Engineer: The site on this TfoX N-terminal domain-containing protein from Xanthomonadales mixes lysines and arginines with exposed aromatic and methionine side chains. How does a 64-residue minibinder cover the greasy parts while satisfying the charges?

Target: MPRDRAIDLFRTVATHHGVKWTYDDSPKFGSNALRANGKIYAALTRSHRLLLKLPPARVKELLDGKRAEPMESGGRVMNGWITLTPDHADAWTALSDEARAFATTQTKRKRKSP

Starting binder: SMSWADVPNGEDYERYVEDLRENDRDRYEKLREFSRERVDPKDMEEWDADDYRLFLAEFLESLQ

Predicted structure:
């Protein structure tokens, strides 16, 4: 089943990145997501696809090559994000590695002000 | 009128929620319920634009 396969694939990605992840069918925000430096870079969507944040040029390459689909919701595209189905399982880990690397160049730093 | 894709911070999130309350009460109530079980308000203080947009996208998907 595509759902079960997606869950197993995302668990594999999470384990590869050192995260002990359990699927949350009714998740708190971020429970089915991976973070680096506080930024979500990968998530398992409600439709059981891998959602990744990547550099804009890389997103364009992947969408143009039809390896990935855009993240769309409410008639709008989320710029900088792609989705992958389990049919592209061979790319899940490699692209998740890219997304994590990208996230480490973009920090969620909060500077404390007196 | 305000799009979820244009919510980069907590102030704009509050404006988005207020717009729903005034112009789409049903969706407003659904967002309140969706949020209550999924978000600790303290965590939203740490959210950046991607967090807000991802959350709202998940919410809209839940309505389908």
């Amino acid at each position: 089943m595509p759902r079960d396969r997606a869950i197993d694939l995302f668990r594999t990605v999470a384990t590869h990145h050192g995260v002990k992840w359990t699927y949350d069918d009714s998740p708190k925000f971020g429970s089915n997501a991976l973070r680096a430096n506080g930024k979500i870079y990968a998530a398992l969507t409600r439709s059981h696809r891998l959602l990744l944040k990547l550099p804009p040029a890389r997103v364009k390459e992947l969408l143009d090559g039809k390896r990935a689909e855009p993240m769309e919701s409410g008639g709008r595209v989320m710029n900088g994000w792609i989705t992958l189905t389990p049919d592209h399982a061979d790319a899940w880990t490699a692209l998740s590695d890219e997304a994590r690397a990208f996230a480490t160049t973009q920090t969620k730093r909060k500077r404390k002000s007196p | 009128s305000m799009s979820w894709a244009d919510v980069p911070n907590g102030e704009d999130y509050e404006r988005y929620v207020e717009d729903l309350r005034e112009n789409d009460r049903d969706r407003y109530e659904k967002l309140r319920e969706f949020s209550r079980e999924r978000v600790d308000p303290k965590d939203m203080e740490e959210w950046d634009a991607d967090d807000y947009r991802l959350f709202l996208a998940e919410f809209l998907e839940s309505l389908q």

Analyst: Every structure and binding outcome here is computed, not measured. Each trial alters the baseline, the best design so far.

Engineer: Binder Trp4 lies against target Ser73, Arg76 and Met78, and binder Trp47 against target Phe29. Does W4P/W47M weaken or strengthen binding?

Analyst: It weakens predicted binding. Both replacements only graze the target, so lost aromatic surface may be the cost.

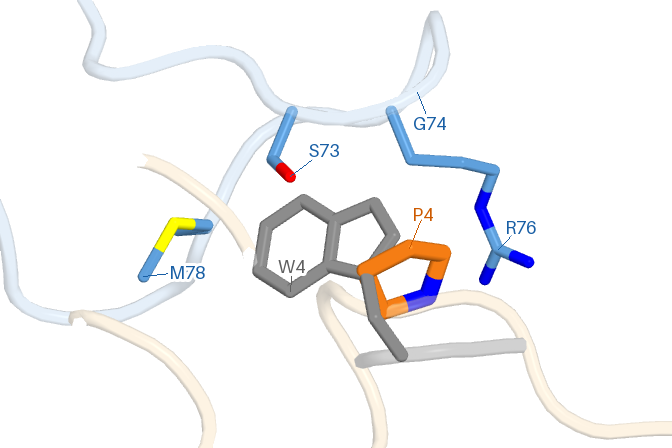
W4P near target Ser73, Arg76 and Met78, with the old side chain gray, the new one orange and target residues blue. Dashes in these pictures mark polar contacts in a single prediction; the text counts only contacts that most of the models share.

Engineer: Binder Ala5 touches target Arg76, Arg38 pairs backbones with target Phe29, Asp48 salt-bridges target Lys39, and Glu14 has no steady partner. Quick check on A5L/E14L/R38H/D48N: gain, loss or wash?

Analyst: A predicted gain, and the new baseline. Binder Leu5 adds target Met78, while His38 keeps the pairing and hydrogen-bonds to target Pro27's backbone. These may outweigh the lost salt bridges, though no substitution is isolated.

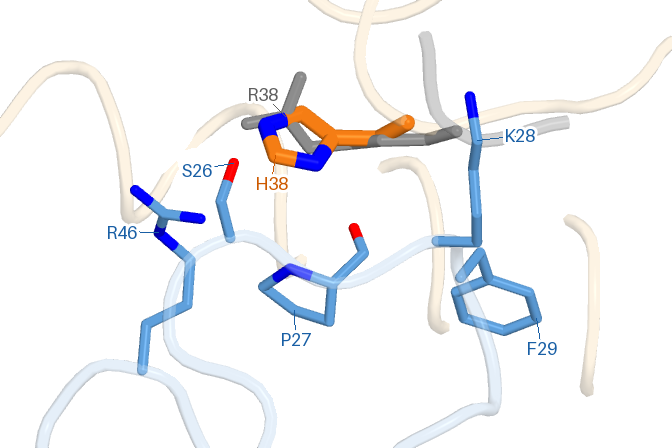
R38H beside target Pro27, Lys28 and Phe29.

Engineer: Binder Ser3 hydrogen-bonds to target Arg76, Phe34 and Val39 brush the target, and Glu61 now lacks a steady contact. Your call on S3M/F34P/V39I/E61Q: keep, cut or indifferent?

Analyst: Cut; predicted binding is far worse, with no reliable pose. Proline may disrupt the binder's second helix.

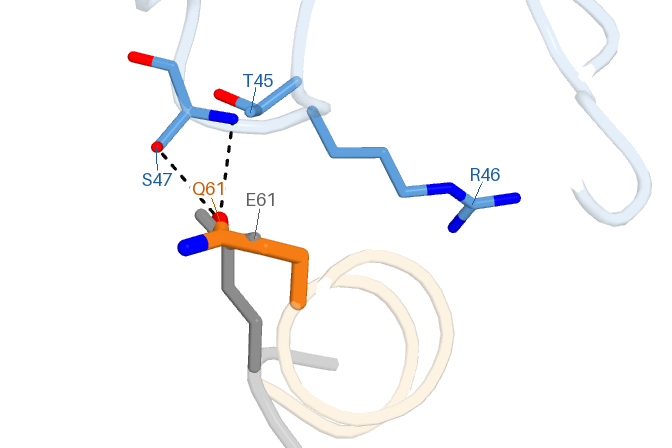
E61Q near target Thr45, Arg46 and Ser47.

Engineer: Binder Trp4 meets target Ser73 and Met78, while Pro8 has no regular partner. Is W4P/P8E worth synthesizing for tighter binding?

Analyst: Likely yes; it is predicted to improve and becomes the baseline. Binder Pro4 skims target Ser73 and Glu8 holds nothing, so contacts don't explain it. The earlier loss with W4P may reflect W47M or the different background.

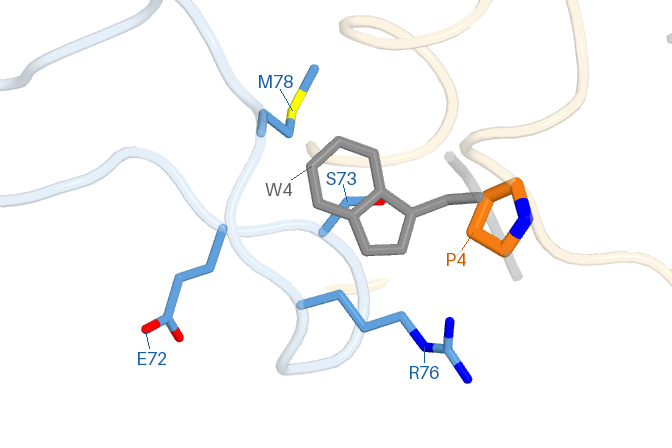
W4P near target Ser73, Arg76 and Met78.

Engineer: Binder Asp50 salt-bridges target Lys53 and touches Trp81; binder Leu60 rests on target Gly74. Gain, loss or no change from D50W/L60E?

Analyst: A modelled gain, and both carry forward. Binder Trp50 spreads over target Lys53, Met78 and Trp81, while binder Glu60 hydrogen-bonds to target Ser73 and the Gly74 backbone. A broad ring plausibly suits the greasy patch, and a carboxylate the polar loop.

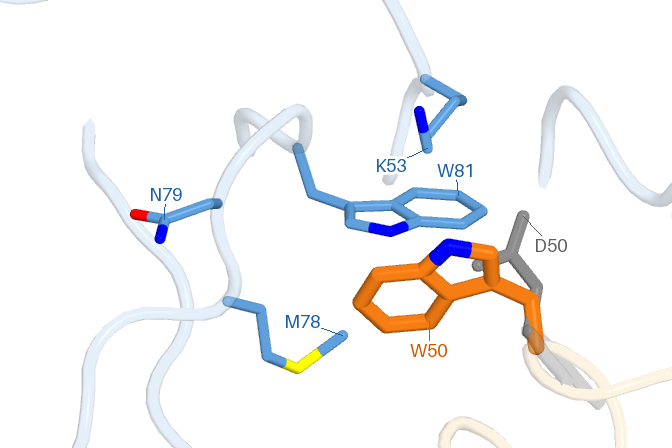
D50W among target Lys53, Met78 and Trp81.

Engineer: Binder Asp51 salt-bridges target Arg35, Leu54 covers target Phe29, Ile40 and Trp81, Ala57 grazes target Met71, and Glu60 holds that loop. Does D51E/L54M/A57L/E60R do anything?

Analyst: Yes, it greatly weakens predicted binding, leaving no trustworthy pose. Crowding and charge reversal along the binder's fourth helix are both possible causes.

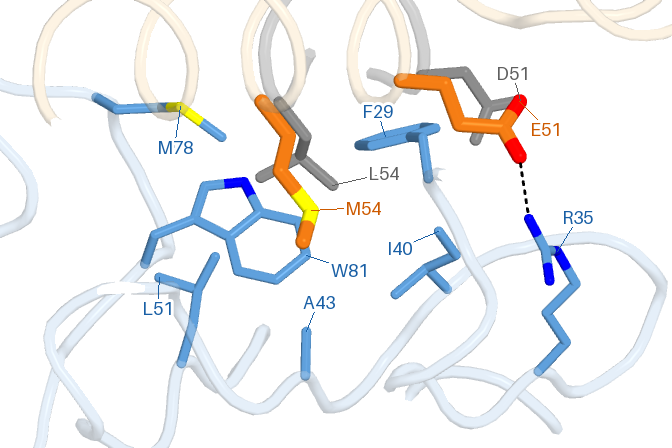
L54M and D51E near target Phe29, Arg35, Ile40 and Trp81.

Engineer: Binder Arg36 skims target Lys28, and Leu54 sits on the hydrophobic patch. Does R36F/L54A weaken or strengthen binding?

Analyst: It weakens it sharply in the prediction. Binder Phe36 finds no steady partner; Ala54 keeps leucine's neighbours, but the pose shifts. A methyl group probably fills that space poorly.

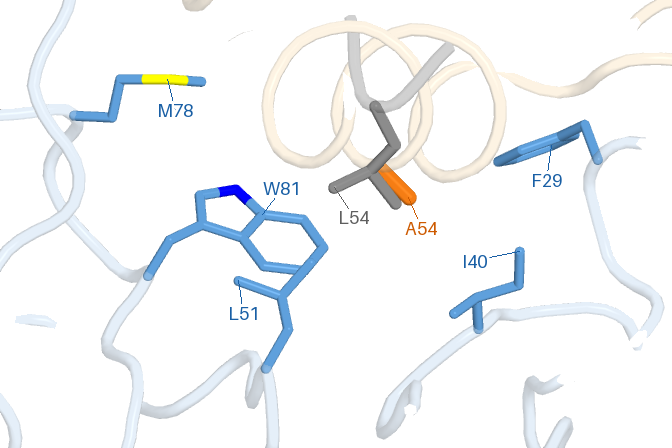
L54A facing target Phe29, Ile40 and Trp81.

Engineer: Binder Leu5 touches target Ser73, Arg76 and Met78, and Glu37's backbone bonds to target Lys28. L5P/E37Q: gain, loss or wash?

Analyst: A large predicted loss. Binder Gln37 keeps the backbone bond, but Pro5 and Trp50 both lose target Met78. Uncovering that methionine may be costly.

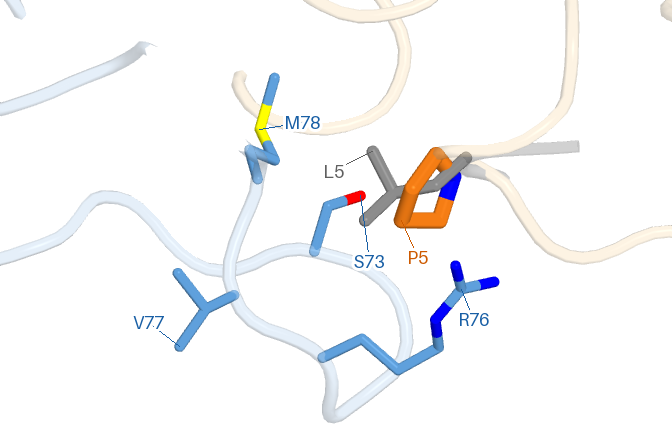
L5P beside target Ser73, Arg76 and Met78.

Engineer: Binder His38 bonds to the backbones of target Pro27 and Phe29; binder Asp51 pairs with target Arg35. Keep or cut H38V/D51Y, or is it indifferent?

Analyst: Cut; modelled binding is much worse. Binder Val38 loses the bond to target Pro27. Binder Tyr51 adds contact with target Ile40 and Gly38, but offers Arg35 only a neutral hydrogen bond. The added contact apparently cannot replace those polar interactions.

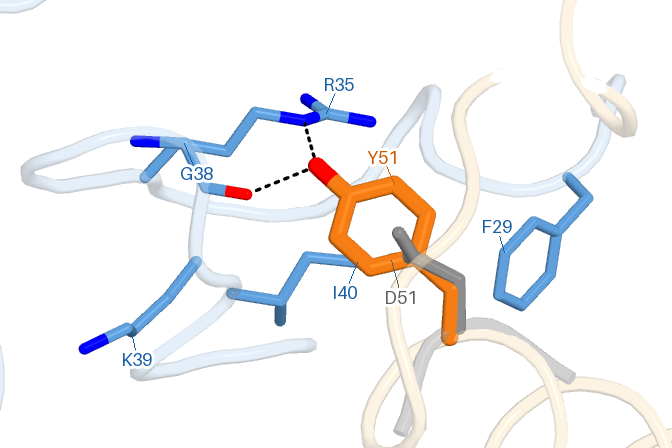
D51Y near target Phe29, Arg35, Gly38 and Ile40.

Engineer: Binder Phe34 hardly reaches target Arg46, and Leu54 meets target Phe29, Ile40 and Trp81. Is F34W/L54F worth making?

Analyst: No, it probably binds far worse. Binder Phe54 adds target Leu51, and Trp34 leans on target Arg46, which loses its salt bridge to binder Glu58. The larger rings may displace useful neighbours.

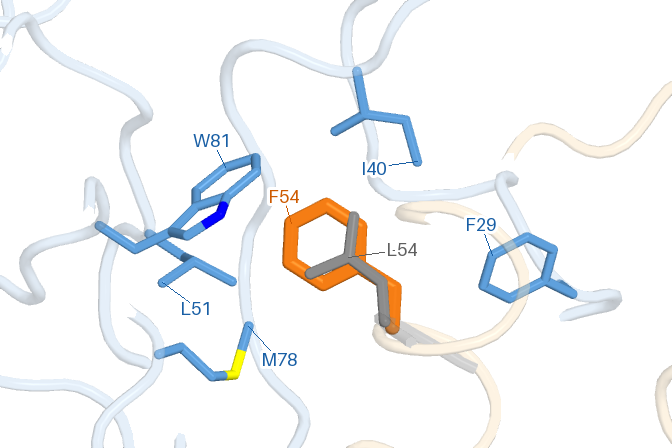
L54F among target Phe29, Ile40, Leu51 and Trp81.

Engineer: Binder Leu5 covers target Arg76 and Met78, and Phe55 rests on target Phe29. Gain, loss or no change from L5E/F55V?

Analyst: A large computed loss, with a shifted pose. Binder Val55 still reaches target Phe29, but Glu5 only brushes target Asn79. Despite the nearby arginine, this spot seems to prefer a hydrocarbon.

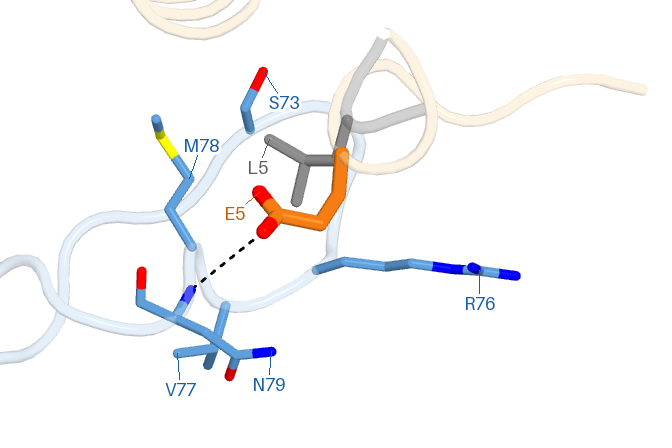
L5E near target Arg76, Met78 and Asn79.

Engineer: Binder Glu37 and Asp40 adjoin target Lys28, Asn48 bonds to target Gly38's backbone, and Glu60 to target Ser73 and Gly74. Does E37Q/D40Q/N48Q/E60S affect binding?

Analyst: Yes, it is predicted to weaken it greatly. Binder Gln37 keeps its backbone bond, Gln40 and Gln48 disengage, and Ser60 scarcely reaches the loop. Lost hydrogen bonds and less negative charge could both matter.

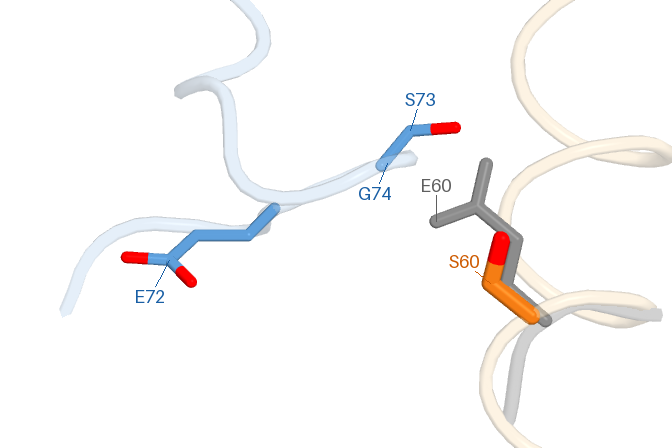
E60S beside target Ser73 and Gly74.

Engineer: Binder Asp51 pairs with target Arg35. Binder Glu61 now hydrogen-bonds to target Arg46 and Ser47 and salt-bridges Arg49. Does D51E/E61Y weaken or strengthen binding?

Analyst: Predicted binding weakens greatly. Binder Glu51 retains its salt bridge, whereas Tyr61 merely lies against target Arg46 and Ser47. That lost polar network is the likelier cause.

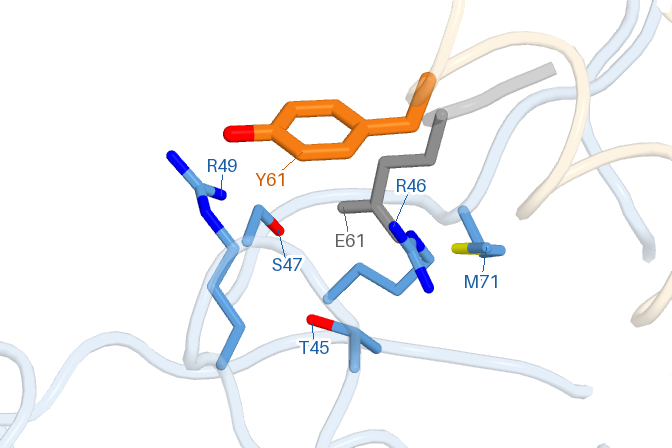
E61Y near target Arg46, Ser47 and Arg49.

Engineer: Binder Asp6 salt-bridges target Arg76, and Asn48 bonds to target Gly38's backbone. Quick check on D6E/N48D: gain, loss or wash?

Analyst: A heavy predicted loss. Binder Asp48 gains a salt bridge to target Lys39 but gives up the backbone bond, and Glu6 hardly contacts target Arg76. Geometry seems to matter beyond charge alone.

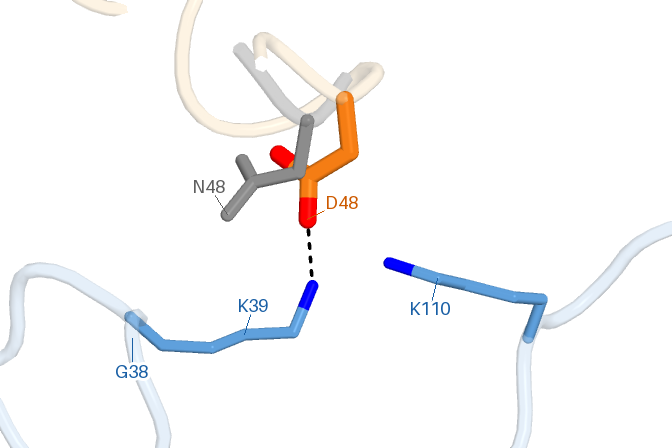
N48D beside target Gly38 and Lys39.

Engineer: Binder Phe34 grazes target Arg46, and Leu54 occupies the hydrophobic patch. Your call on F34K/L54M?

Analyst: Cut; the prediction is far worse and gives no dependable pose. Both variants with binder Met54 behave this way, though here losing Phe34 could also unsettle the binder's fold.

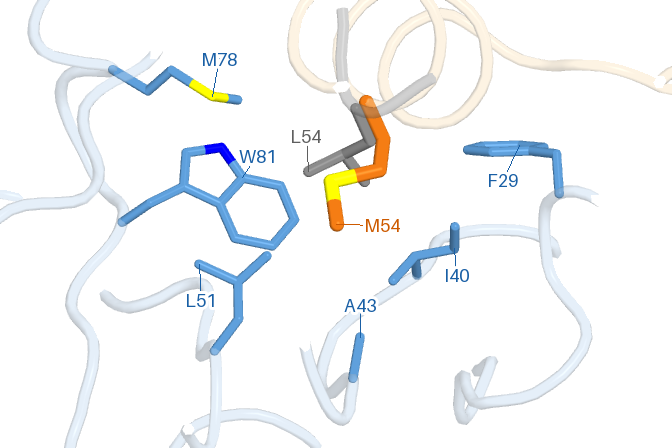
L54M facing target Phe29, Ile40 and Trp81.

Engineer: Binder Asp51 and Phe55 both touch target Phe29, with Asp51 also bridging to target Arg35. Is D51F/F55Y worth synthesizing?

Analyst: No, expect much weaker binding; no convincing pose emerges. Phenylalanine cannot pair with arginine's charge, and the added bulk may crowd target Phe29.

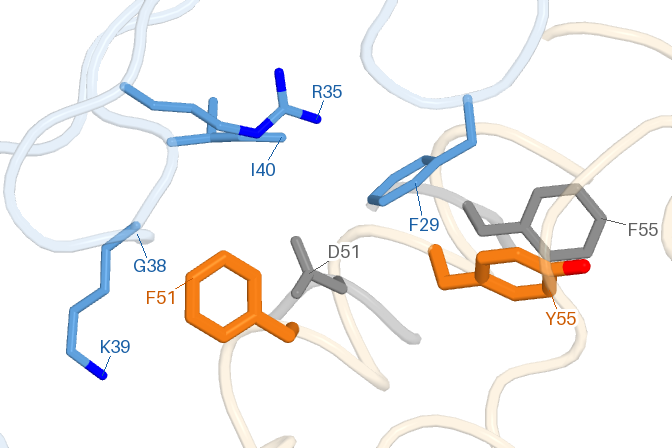
D51F and F55Y around target Phe29 and Arg35.

Engineer: Binder Pro4 touches target Ser73 and Gly74, His38 bonds to target Pro27, Val39 skims target Lys28, and Trp50 covers target Lys53, Met78 and Trp81. Gain, loss or no change from P4W/H38R/V39A/W50D?

Analyst: A predicted loss, and the pose moves. Binder Trp4 reaches target Arg76 and Met78, and binder Asp50 regains its salt bridge to target Lys53. But Asp50 leaves target Met78 and binder Arg38 drops the Pro27 bond, which may outweigh those gains.

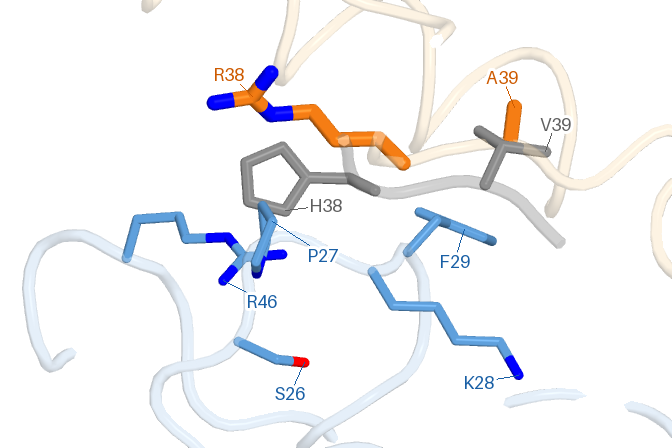
H38R and V39A near target Pro27, Lys28 and Phe29.

Engineer: Binder Asp40 brushes target Lys28, Ala57 grazes target Met71, and Asp51 and Glu61 pair with target Arg35 and Arg49. Does D40R/D51V/A57V/E61D do anything?

Analyst: Yes, modelled binding falls steeply, without a credible pose. Removing or shortening acids probably suits this basic surface badly.

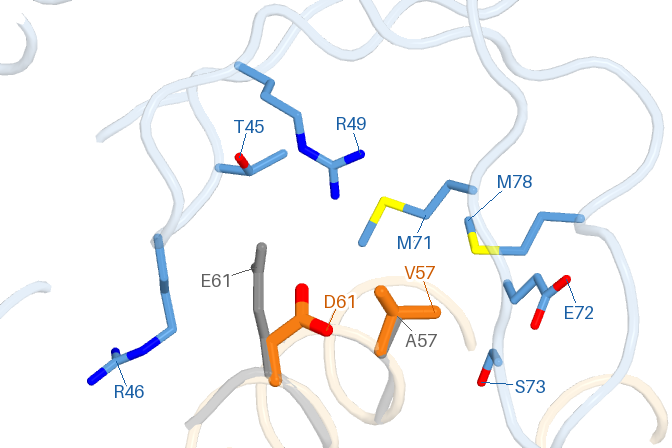
E61D and A57V laid onto the earlier design's pose, near target Arg46, Arg49, Met71 and Ser73.

Engineer: Binder Ser3 hydrogen-bonds to target Arg76; Ala57 lightly contacts target Met71, Ser73 and Met78. Does S3Y/A57M weaken or strengthen binding?

Analyst: It weakens predicted binding substantially. Binder Met57 presses more closely on those neighbours, but Tyr3 loses the hydrogen bond and Glu58 lets go of target Arg46. The bulk may nudge the helix out of place.

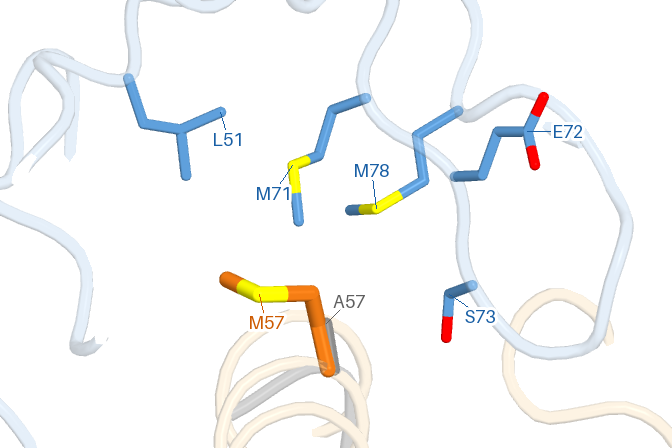
A57M among target Met71, Ser73 and Met78.

Engineer: Which design comes out best?

Analyst: The one carrying W4P/A5L/P8E/E14L/R38H/D48N/D50W/L60E. Its predicted interface is confident, and it ranks far above the start.

Final binder: SMSPLDVENGEDYLRYVEDLRENDRDRYEKLREFSREHVDPKDMEEWNAWDYRLFLAEFEESLQ

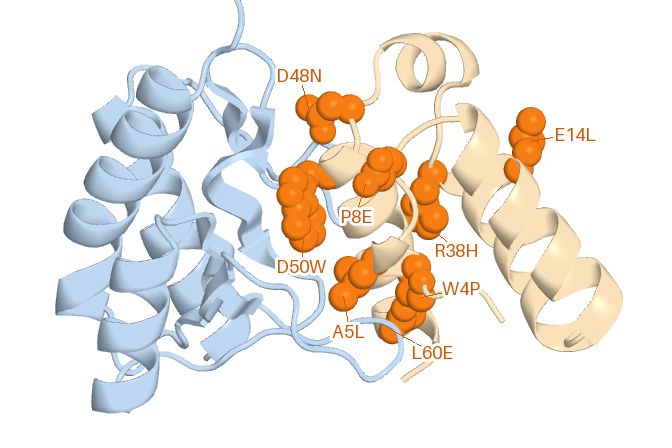
The final complex, with the target pale blue, the binder pale orange and side chains that differ from the start as orange spheres.

Engineer: What does this target want from a binder?

Analyst: The predictions favor a fitted hydrophobic centre. Binder Leu54, Trp47 and Phe55 meet target Phe29, with Leu54 also covering target Ile40 and Trp81. Binder Trp50 and Leu5 cover target Met78.

Around that, they favor well-placed acids: binder Asp6, Asp51, Glu58 and Glu61 against target Arg76, Arg35, Arg46 and Arg49, respectively. Hydrogen bonds complete the rim, from binder Ser3 to target Arg76, His38 to target Pro27 and Phe29, Asn48 to target Gly38, and Glu60 to target Ser73 and Gly74.

They disfavor resizing binder Leu54, enlarging Ala57, putting proline or charge at position 5, and trading the rim's acids for rings. Since substitutions always come in groups, these preferences remain inferences.